The target is large ribosomal subunit protein uL29 from Pseudomonadota.

Target sequence: MKASELRGKDAAGLNQELSELLKAQFSLRMQKATQQLQNTSQLKKVRKDIARVQTVLTQKANAK

Starting antibody Fv, numbered sequentially along each chain: VH: EVQLLESGGRLVQPGGSLTLSCAASGFTFSLVFMSWLRQAPGKGLEWVSGIMDDGSNTYYAASVKGRFTISRDNSKNTLYLQMNSLTADDTAVYYCAKTDLRLGDFGLFAYWGQGTLVTVSS VL: DIQMTQSPSTLSASVGDRVNITCRASQSVDDFLAWYQQKPGKAPKFLMYKASTLHTGVPSRFSGSGSGTEFTLTISSLQPDDFATYYCQHYWFPPFTFGQGTKVEIK

This is the structural model for those sequences.
């Protein structure tokens, strides 16, 4: 997920991305809890992507 | 603004069934993980059930698994809880609750309805 | 399932007191720990998440600490509005279980 793609989205599009990322994070957390997660760096990547979307949403709200 | 309004709570006999509804407005309902929680009179809070934004996955507390079914109709912005085989232990105020997507996780109950009372008594 | 245990069950305090409420999880929940405040006859109010991050509008006299299995909610100088019951809750994965509650009463 690229920052340029995020900045090109409106708030509705960003909320959709956030919803998909939250589902991905939850799935990875469940995999980790059941010791089925092979690559734990995926969880770190998803957390970073969530933070990036949250930041862009805040920037758009402040730019009103 | 976010509004959650529960309905359907009433007096039922042990072994009976009941469906609760939660009408939602003020947010994009189809993007949000939804939950039911309850609180027996004078007791603490208990998470009862949750459902993914598209209905693809459902989750239950052990105390209600097999007896309760959570569902949603995203075209009507409505969350449901079908309760079967009710016992006195199910007497509680039932709350509809949701997270805020901006909080970055599920299971964070930032918004609550006012609750609907279910009483299971003979 | 992860059990959450709070202590104390009831706490008597005066306005201006520093108050600590402890929450323990039966297994690690990392920092996925939330706190709620509830007054009689009302739905719970969301206070705090990620063990220590205040929700919007929550006064700065509330703070949280901990990770793993042990967590503390602190009210640095108790105000009249703070007499209520407090609940911890993990959100690591379902079921999202709550502690039994801590009632903060006027002394």
């Amino acid at each position: 997920m690229k920052a340029s793609e995020l900045r090109g989205k409106d708030a509705a599009g960003l909320n959709q991305e956030l919803s998909e990322l939250l589902k991905a994070q939850f799935s990875l957390r469940m995999q980790k809890a059941t010791q089925q997660l092979q690559n734990t760096s995926q969880l770190k990547k998803v957390r970073k992507d969530i933070a990036r979307v949250q930041t862009v949403l805040t920037q758009k709200a402040n730019a009103k | 603004e976010v509004q959650l309004l529960e309905s359907g709570g009433r007096l039922v006999q042990p072994g009976g069934s009941l469906t609760l509804s939660c009408a939602a407005s003020g947010f994009t309902f189809s993007l949000v993980f939804m939950s039911w929680l309850r609180q027996a009179p004078g007791k603490g809070l208990e998470w009862v059930s949750g459902i993914m934004d598209d209905g693809s996955n459902t989750y239950y507390a052990a105390s209600v698994k097999g007896r309760f079914t959570i569902s949603r109709d995203n075209s009507k912005n409505t969350l449901y809880l079908q309760m079967n085989s009710l016992t006195a232990d199910d007497t509680a105020v039932y709350y509809c609750a949701k997270t805020d997507l901006r909080l970055g996780d599920f299971g964070l109950f930032a918004y609550w309805g006012q609750g609907t009372l279910v009483t299971v008594s003979s | 399932d992860i059990q959450m245990t709070q202590s104390p069950s009831t706490l008597s305090a005066s306005v201006g007191d520093r108050v600590n409420i402890t929450c323990r999880a039966s297994q690690s929940v990392d920092d996925f720990l939330a706190w709620y405040q509830q007054k009689p006859g009302k739905a719970p109010k969301f206070l705090m998440y990620k063990a220590s991050t205040l929700h919007t509008g929550v006064p700065s006299r509330f703070s949280g600490s901990g990770s793993g299995t042990e967590f503390t909610l602190t009210i640095s100088s108790l105000q009249p509005d703070d007499f209520a019951t407090y609940y911890c809750q993990h959100y690591w994965f379902p079921p999202f279980t709550f502690g039994q509650g801590t009632k903060v009463e006027i002394k």

All structures and outcomes here are computed predictions, not laboratory measurements.

## Round 1: VL Y91D

VL Y91, in CDR-L3, hydrogen-bonds to target R29 through its backbone. With Y91D, predicted affinity is essentially unchanged. The bond persists, probably because it does not need the side chain. The parent sequence stays, since only improvements are carried forward.

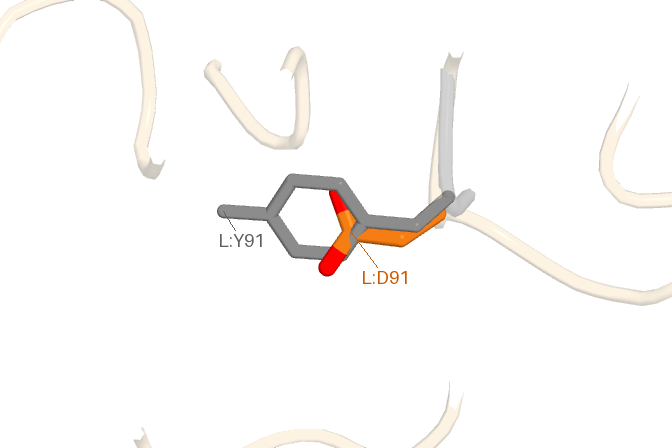
VL Y91D is shown with the old side chain gray and the new one orange; target residues, blue in other close-ups, are too distant to appear. In every panel, a dashed line is a polar contact in that particular model; the description keeps to bonds found in a majority of the models.

## Round 2: VH D105R

D105R reverses the charge of a CDR-H3 residue that forms a salt bridge with target R29. Predicted affinity is much lower. The complex cannot be modelled reliably, but repulsion between the two arginines is a plausible cause.

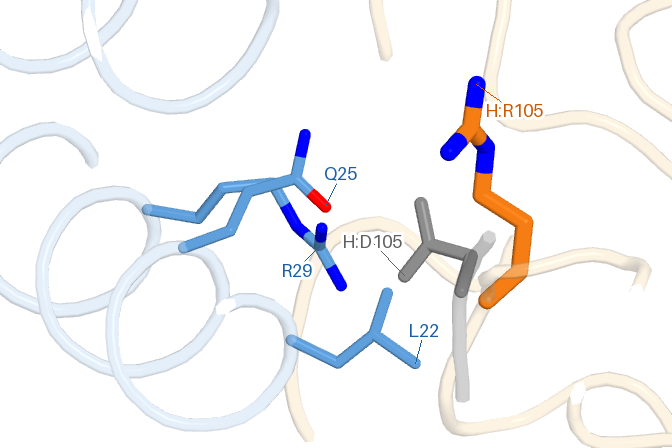
VH D105R is shown with target L22, Q25 and R29.

## Round 3: VH Y59N

In CDR-H2, Y59 rests against target F26. Changing it to asparagine lowers predicted affinity. N59 makes no stable contact, and VH G104 loses its backbone hydrogen bond to target Q25. Asparagine is probably too short and polar to cover the target's ring.

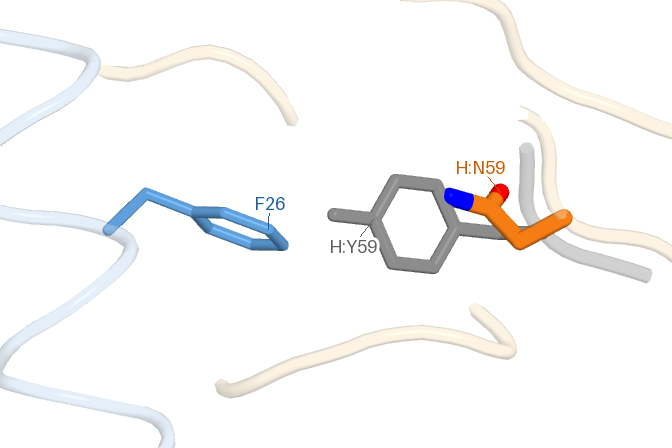
VH Y59N appears beside target F26.

## Round 4: VL Y91G

Y91G removes the side chain from the residue whose backbone bonds to target R29. Predicted affinity holds level. Glycine keeps the bond, as aspartate does, suggesting that this position contributes mainly through its backbone.

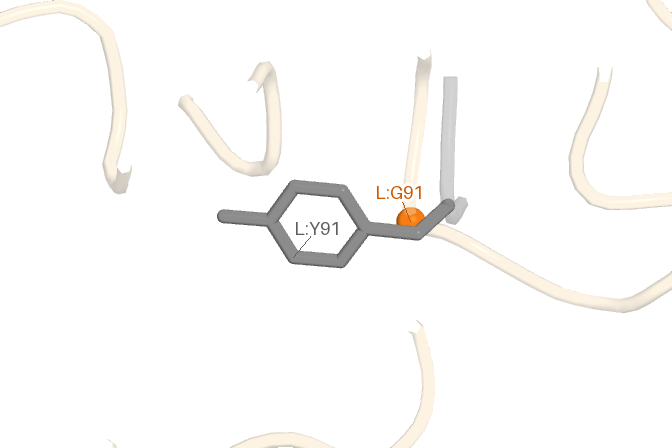
VL Y91G is shown with no target residue near enough to draw.

## Round 5: VH R102L

R102, in CDR-H3, touches target L57 and hydrogen-bonds to target T58 and, through its backbone, Q54. R102L leaves predicted affinity about the same. Leucine keeps the Q54 and L57 contacts but loses the T58 bond, while VH D54 gains a salt bridge to target K23. The lost bond may be minor here, or offset by that gain.

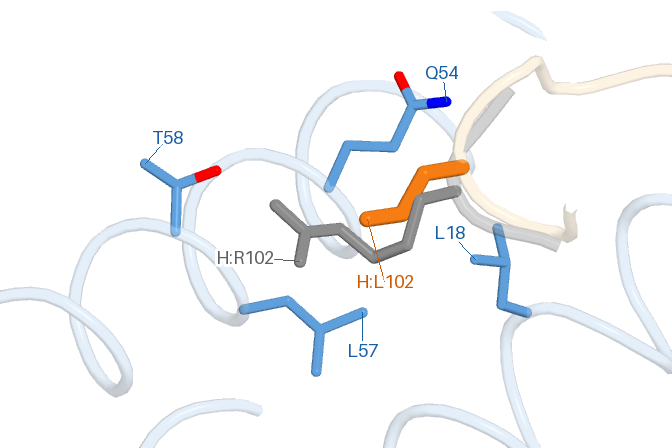
VH R102L is shown with target L18, Q54, L57 and T58.

## Round 6: VH L101F

L101F puts an aromatic ring where a CDR-H3 leucine meets target N15. The result is lower predicted affinity. F101 contacts target L22 instead, and VH L31 loses its contacts with target N15, Q16 and S19. The bulkier side chain may push neighboring CDR-H1 off the helix.

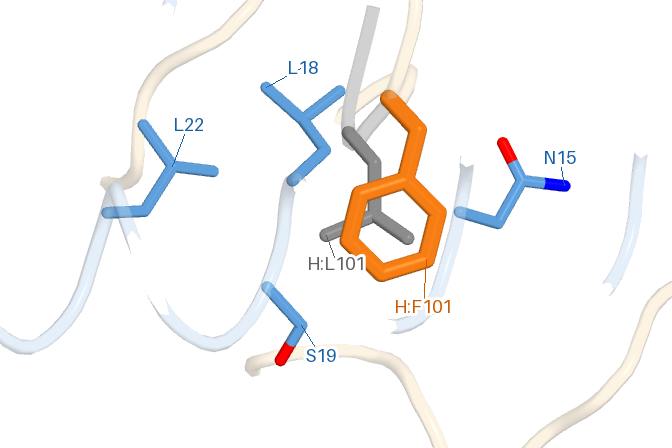
VH L101F appears with target N15, L18, S19 and L22.

## Round 7: VL F93W

F93, in CDR-L3, lies against target M30. Enlarging it to tryptophan makes little difference to predicted affinity. W93 reaches target F26 as well as M30, so extra aromatic contact here seems to bring no net benefit.

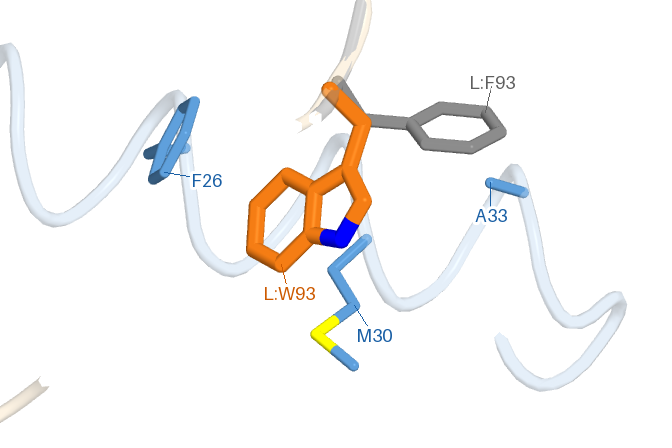
VL F93W is shown with target F26, M30 and A33.

## Round 8: VH D105S

D105S replaces the salt-bridge partner of target R29 with a small, neutral residue. Predicted affinity is comparable to that of the parent sequence. Serine hydrogen-bonds to R29, while VH G104 loses its bond to target Q25. The negative charge appears dispensable.

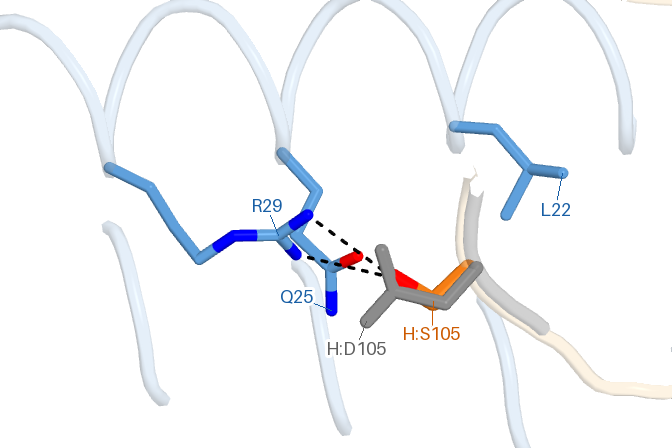
VH D105S appears with target L22, Q25 and R29.

## Round 9: VH F33A

F33, in CDR-H1, has no consistent contact with the target. When it becomes alanine, predicted affinity is lower. A33 makes no stable contact either, and VH D54 gains a salt bridge to target K23. These contacts do not explain the loss; the ring may support nearby loops.

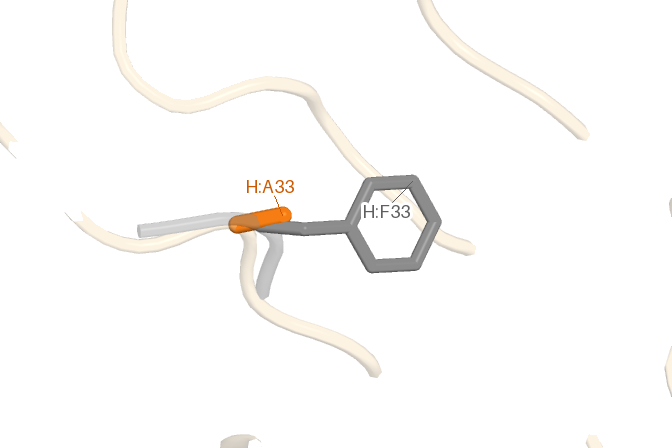
VH F33A is shown with no target residue in drawing range.

## Round 10: VH D105M

D105M exchanges the aspartate paired with target R29 for a flexible, hydrophobic side chain. Predicted affinity is higher, and this variant becomes the parent sequence.

M105 settles against target L22 and K23, and the interface shifts. VH M52 now reaches K23, VH L101 reaches L22, and VH R102 adds a hydrogen bond to the backbone of target Q54. VH L31 lets go of target N15, Q16 and S19. Covering a leucine and the hydrocarbon stem of a lysine probably offers more than the polar contacts made by aspartate or serine.

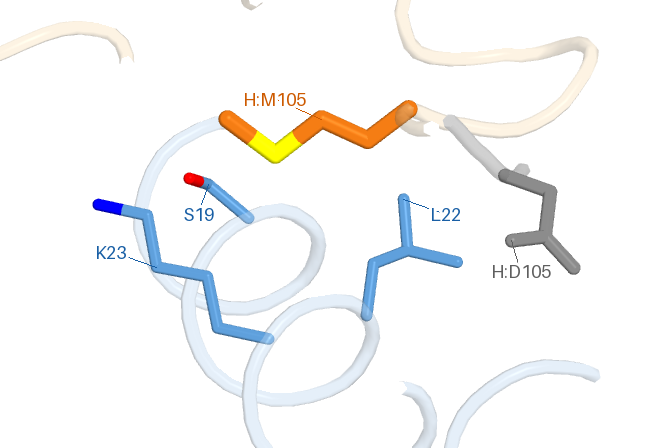
VH D105M is shown with target S19, L22 and K23, with the old binder laid onto the new pose.

## Round 11: VL K50S

K50, in CDR-L2, sits near target R47, another positive charge. With K50S, predicted affinity roughly matches that of the new parent sequence. Serine has no lasting target contact, VH R102 gains packing against target Q54, and VH Y59 loses touch with target F26. Any relief from repulsion may be small or cancelled out.

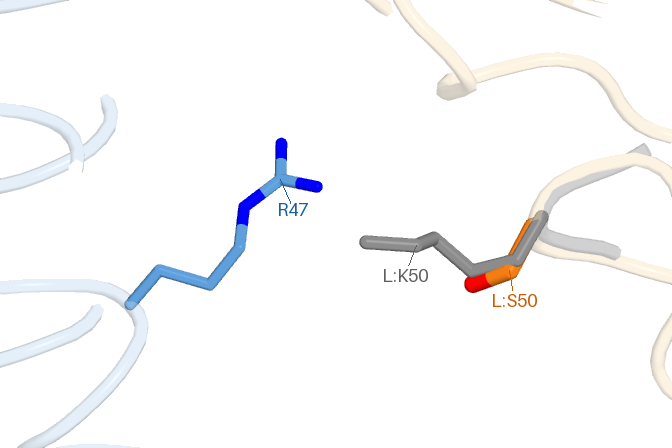
VL K50S appears beside target R47.

## Round 12: VH L101S

L101 now nestles among target N15, L18, S19 and L22. Substituting serine lowers predicted affinity sharply. S101 only grazes L18, and neighboring VH R102 loses its side-chain bonds to target Q54 and its contact with target L57. Leucine likely both fills this patch and steadies the loop.

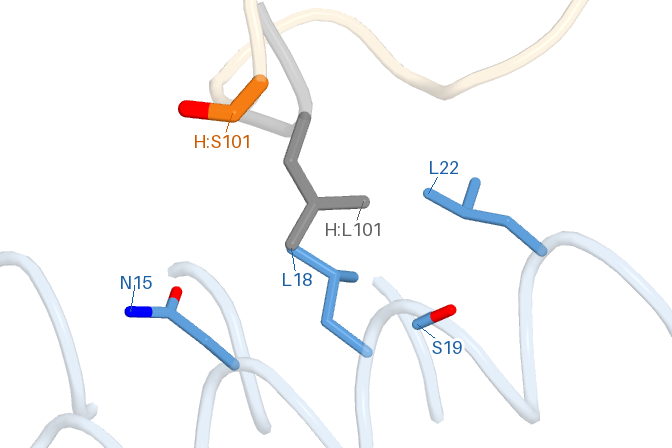
VH L101S is shown with target N15, L18, S19 and L22.

## Round 13: VH F106W

F106W enlarges the CDR-H3 ring that sits on target L22, K23 and F26. Predicted affinity is far lower. Tryptophan touches the same residues, but VH L101 loses target S19 and L22, and VH R102 loses its bond to the backbone of target Q54. Although VH L31 regains target N15 and S19, the extra bulk seems to unseat CDR-H3.

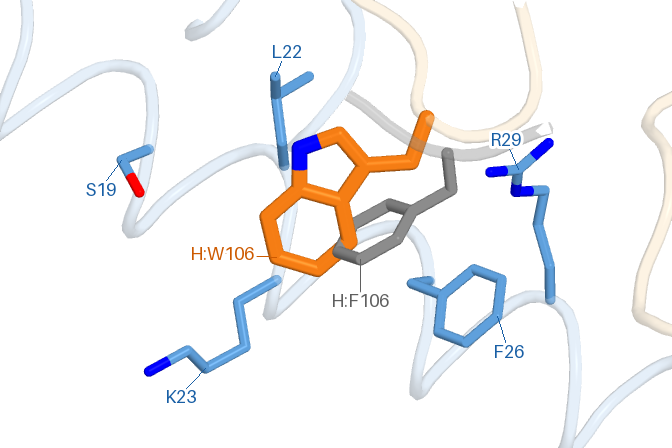
VH F106W appears with target S19, L22, K23, F26 and R29.

## Round 14: VH L101H

L101H introduces a polar ring where leucine contacts target N15, L18, S19 and L22. The mutation gives much lower predicted affinity. Histidine merely brushes N15, L18 and L22, and VH R102 suffers the same losses as with serine, though VL F93 gains contact with target M30. Together, the substitutions at VH 101 suggest that both leucine's shape and its hydrophobicity matter.

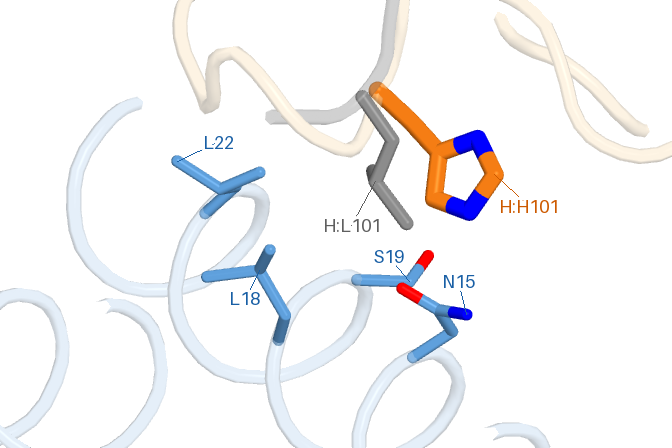
VH L101H is shown with target N15, L18, S19 and L22.

## Round 15: VL D31T

D31, in CDR-L1, forms a salt bridge with target R47. With threonine in its place, predicted affinity drops steeply. T31 has no stable partner, VL K50 is no longer near R47, and VL F93 picks up target M30. This charge pair probably anchors the light chain.

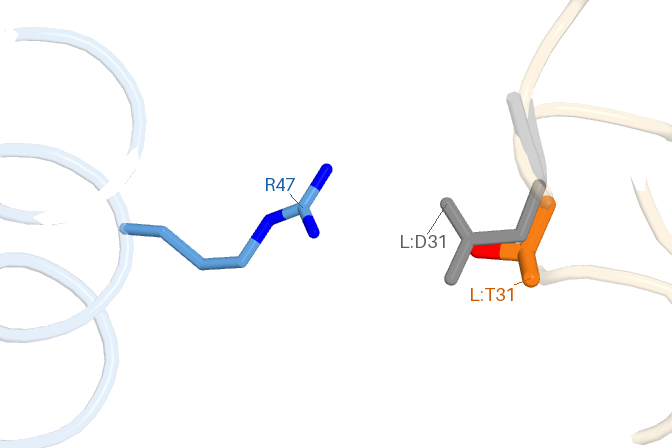
VL D31T appears beside target R47.

## Round 16: VH R102K

R102 now hydrogen-bonds to target Q54 and T58 through its side chain and leans on target L57. R102K preserves the charge, and predicted affinity comes out lower. Only the bond from its backbone to Q54 survives. Lysine seems to reproduce neither arginine's hydrogen bonding nor the L57 packing that leucine retains in the earlier parent sequence.

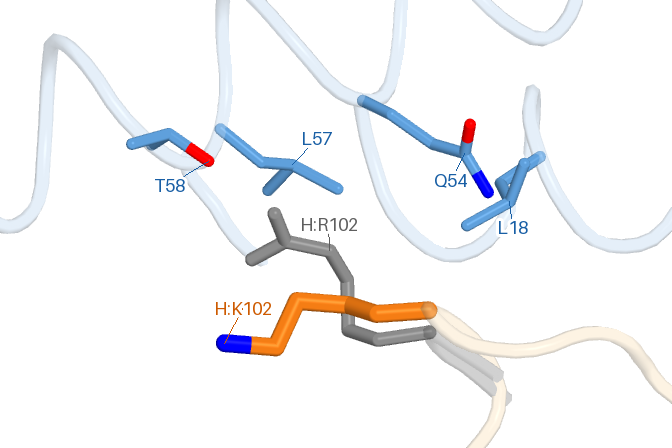
VH R102K is shown with target L18, Q54, L57 and T58.

## Round 17: VL P94G

P94, in CDR-L3, presses against target F26 and M30. Glycine here gives far lower predicted affinity. No dependable arrangement of the complex emerges, so the new contacts are unknown. Losing proline may both remove hydrophobic surface and loosen the loop.

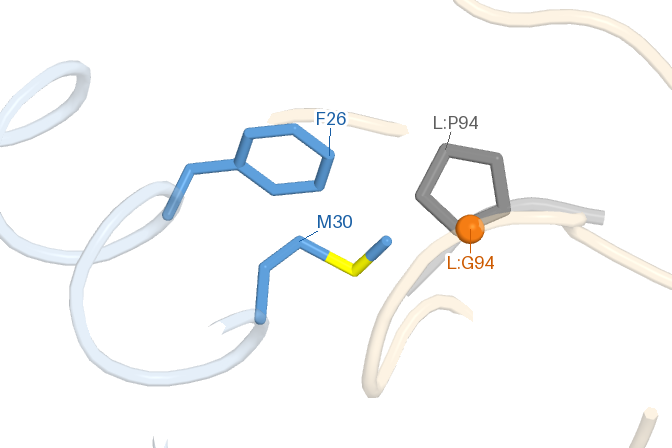
VL P94G appears with target F26 and M30.

## Round 18: VL F93A

In the current parent sequence, F93 touches target A33, and F93A trims its side chain to a methyl group. Predicted affinity is higher, and the mutation is kept. A93 contacts target M30. Since tryptophan brings no gain in the earlier parent sequence, a small residue may let CDR-L3 sit more comfortably against the helix.

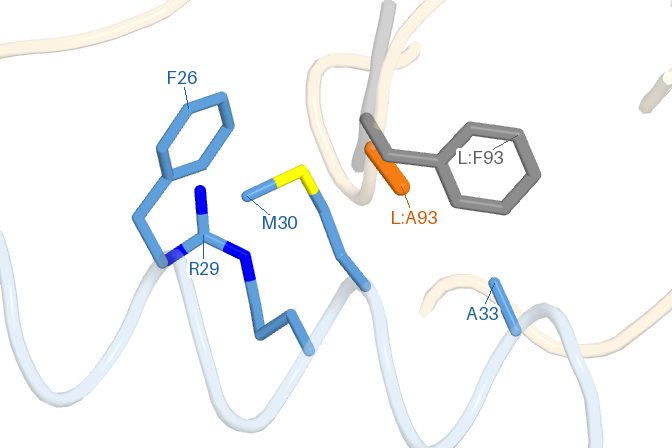
VL F93A is shown with target F26, R29, M30 and A33.

## The final design

The best design carries VH D105M/VL F93A. Its predicted affinity is much higher than that of the starting Fv, and its interface is modelled with confidence.

Final sequence: VH: EVQLLESGGRLVQPGGSLTLSCAASGFTFSLVFMSWLRQAPGKGLEWVSGIMDDGSNTYYAASVKGRFTISRDNSKNTLYLQMNSLTADDTAVYYCAKTDLRLGMFGLFAYWGQGTLVTVSS VL: DIQMTQSPSTLSASVGDRVNITCRASQSVDDFLAWYQQKPGKAPKFLMYKASTLHTGVPSRFSGSGSGTEFTLTISSLQPDDFATYYCQHYWAPPFTFGQGTKVEIK

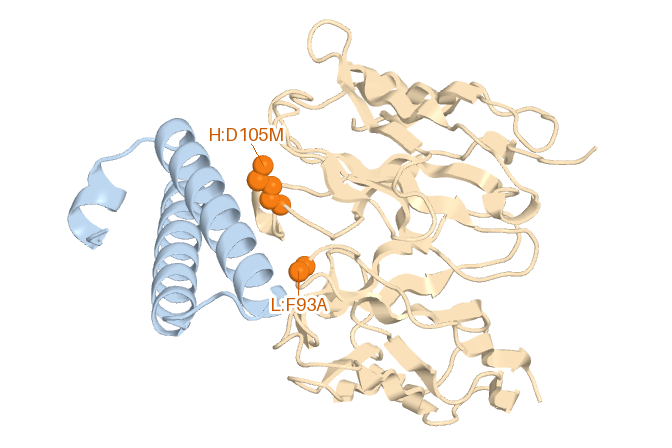
The whole final complex is shown with the target pale blue, the binder pale orange and the side chains that differ from the start as orange spheres.

## What this target wants

The predictions favor well-fitted hydrophobic side chains along the target's helical face from N15 to M30. In CDR-H3, that means leucine at VH 101, methionine at VH 105 and phenylalanine at VH 106. VH Y59 and VL P94 cover target F26 and M30, with a small alanine preferred at VL 93.

Among polar contacts, they favor aspartate at VL 31 opposite target R47, and arginine at VH 102 against target Q54, L57 and T58, although leucine is tolerated there in the starting design. VL 91 bonds to target R29 through its backbone and accepts very different residues. VH F33 is worth keeping despite having no stable target contact.

The changes to avoid, by these predictions, are polar residues at VH 101, larger side chains at VH 101 or 106, arginine at VH 105, lysine at VH 102, loss of the VL D31 charge, and removal of the rings at VH 33, VH 59 or VL 94.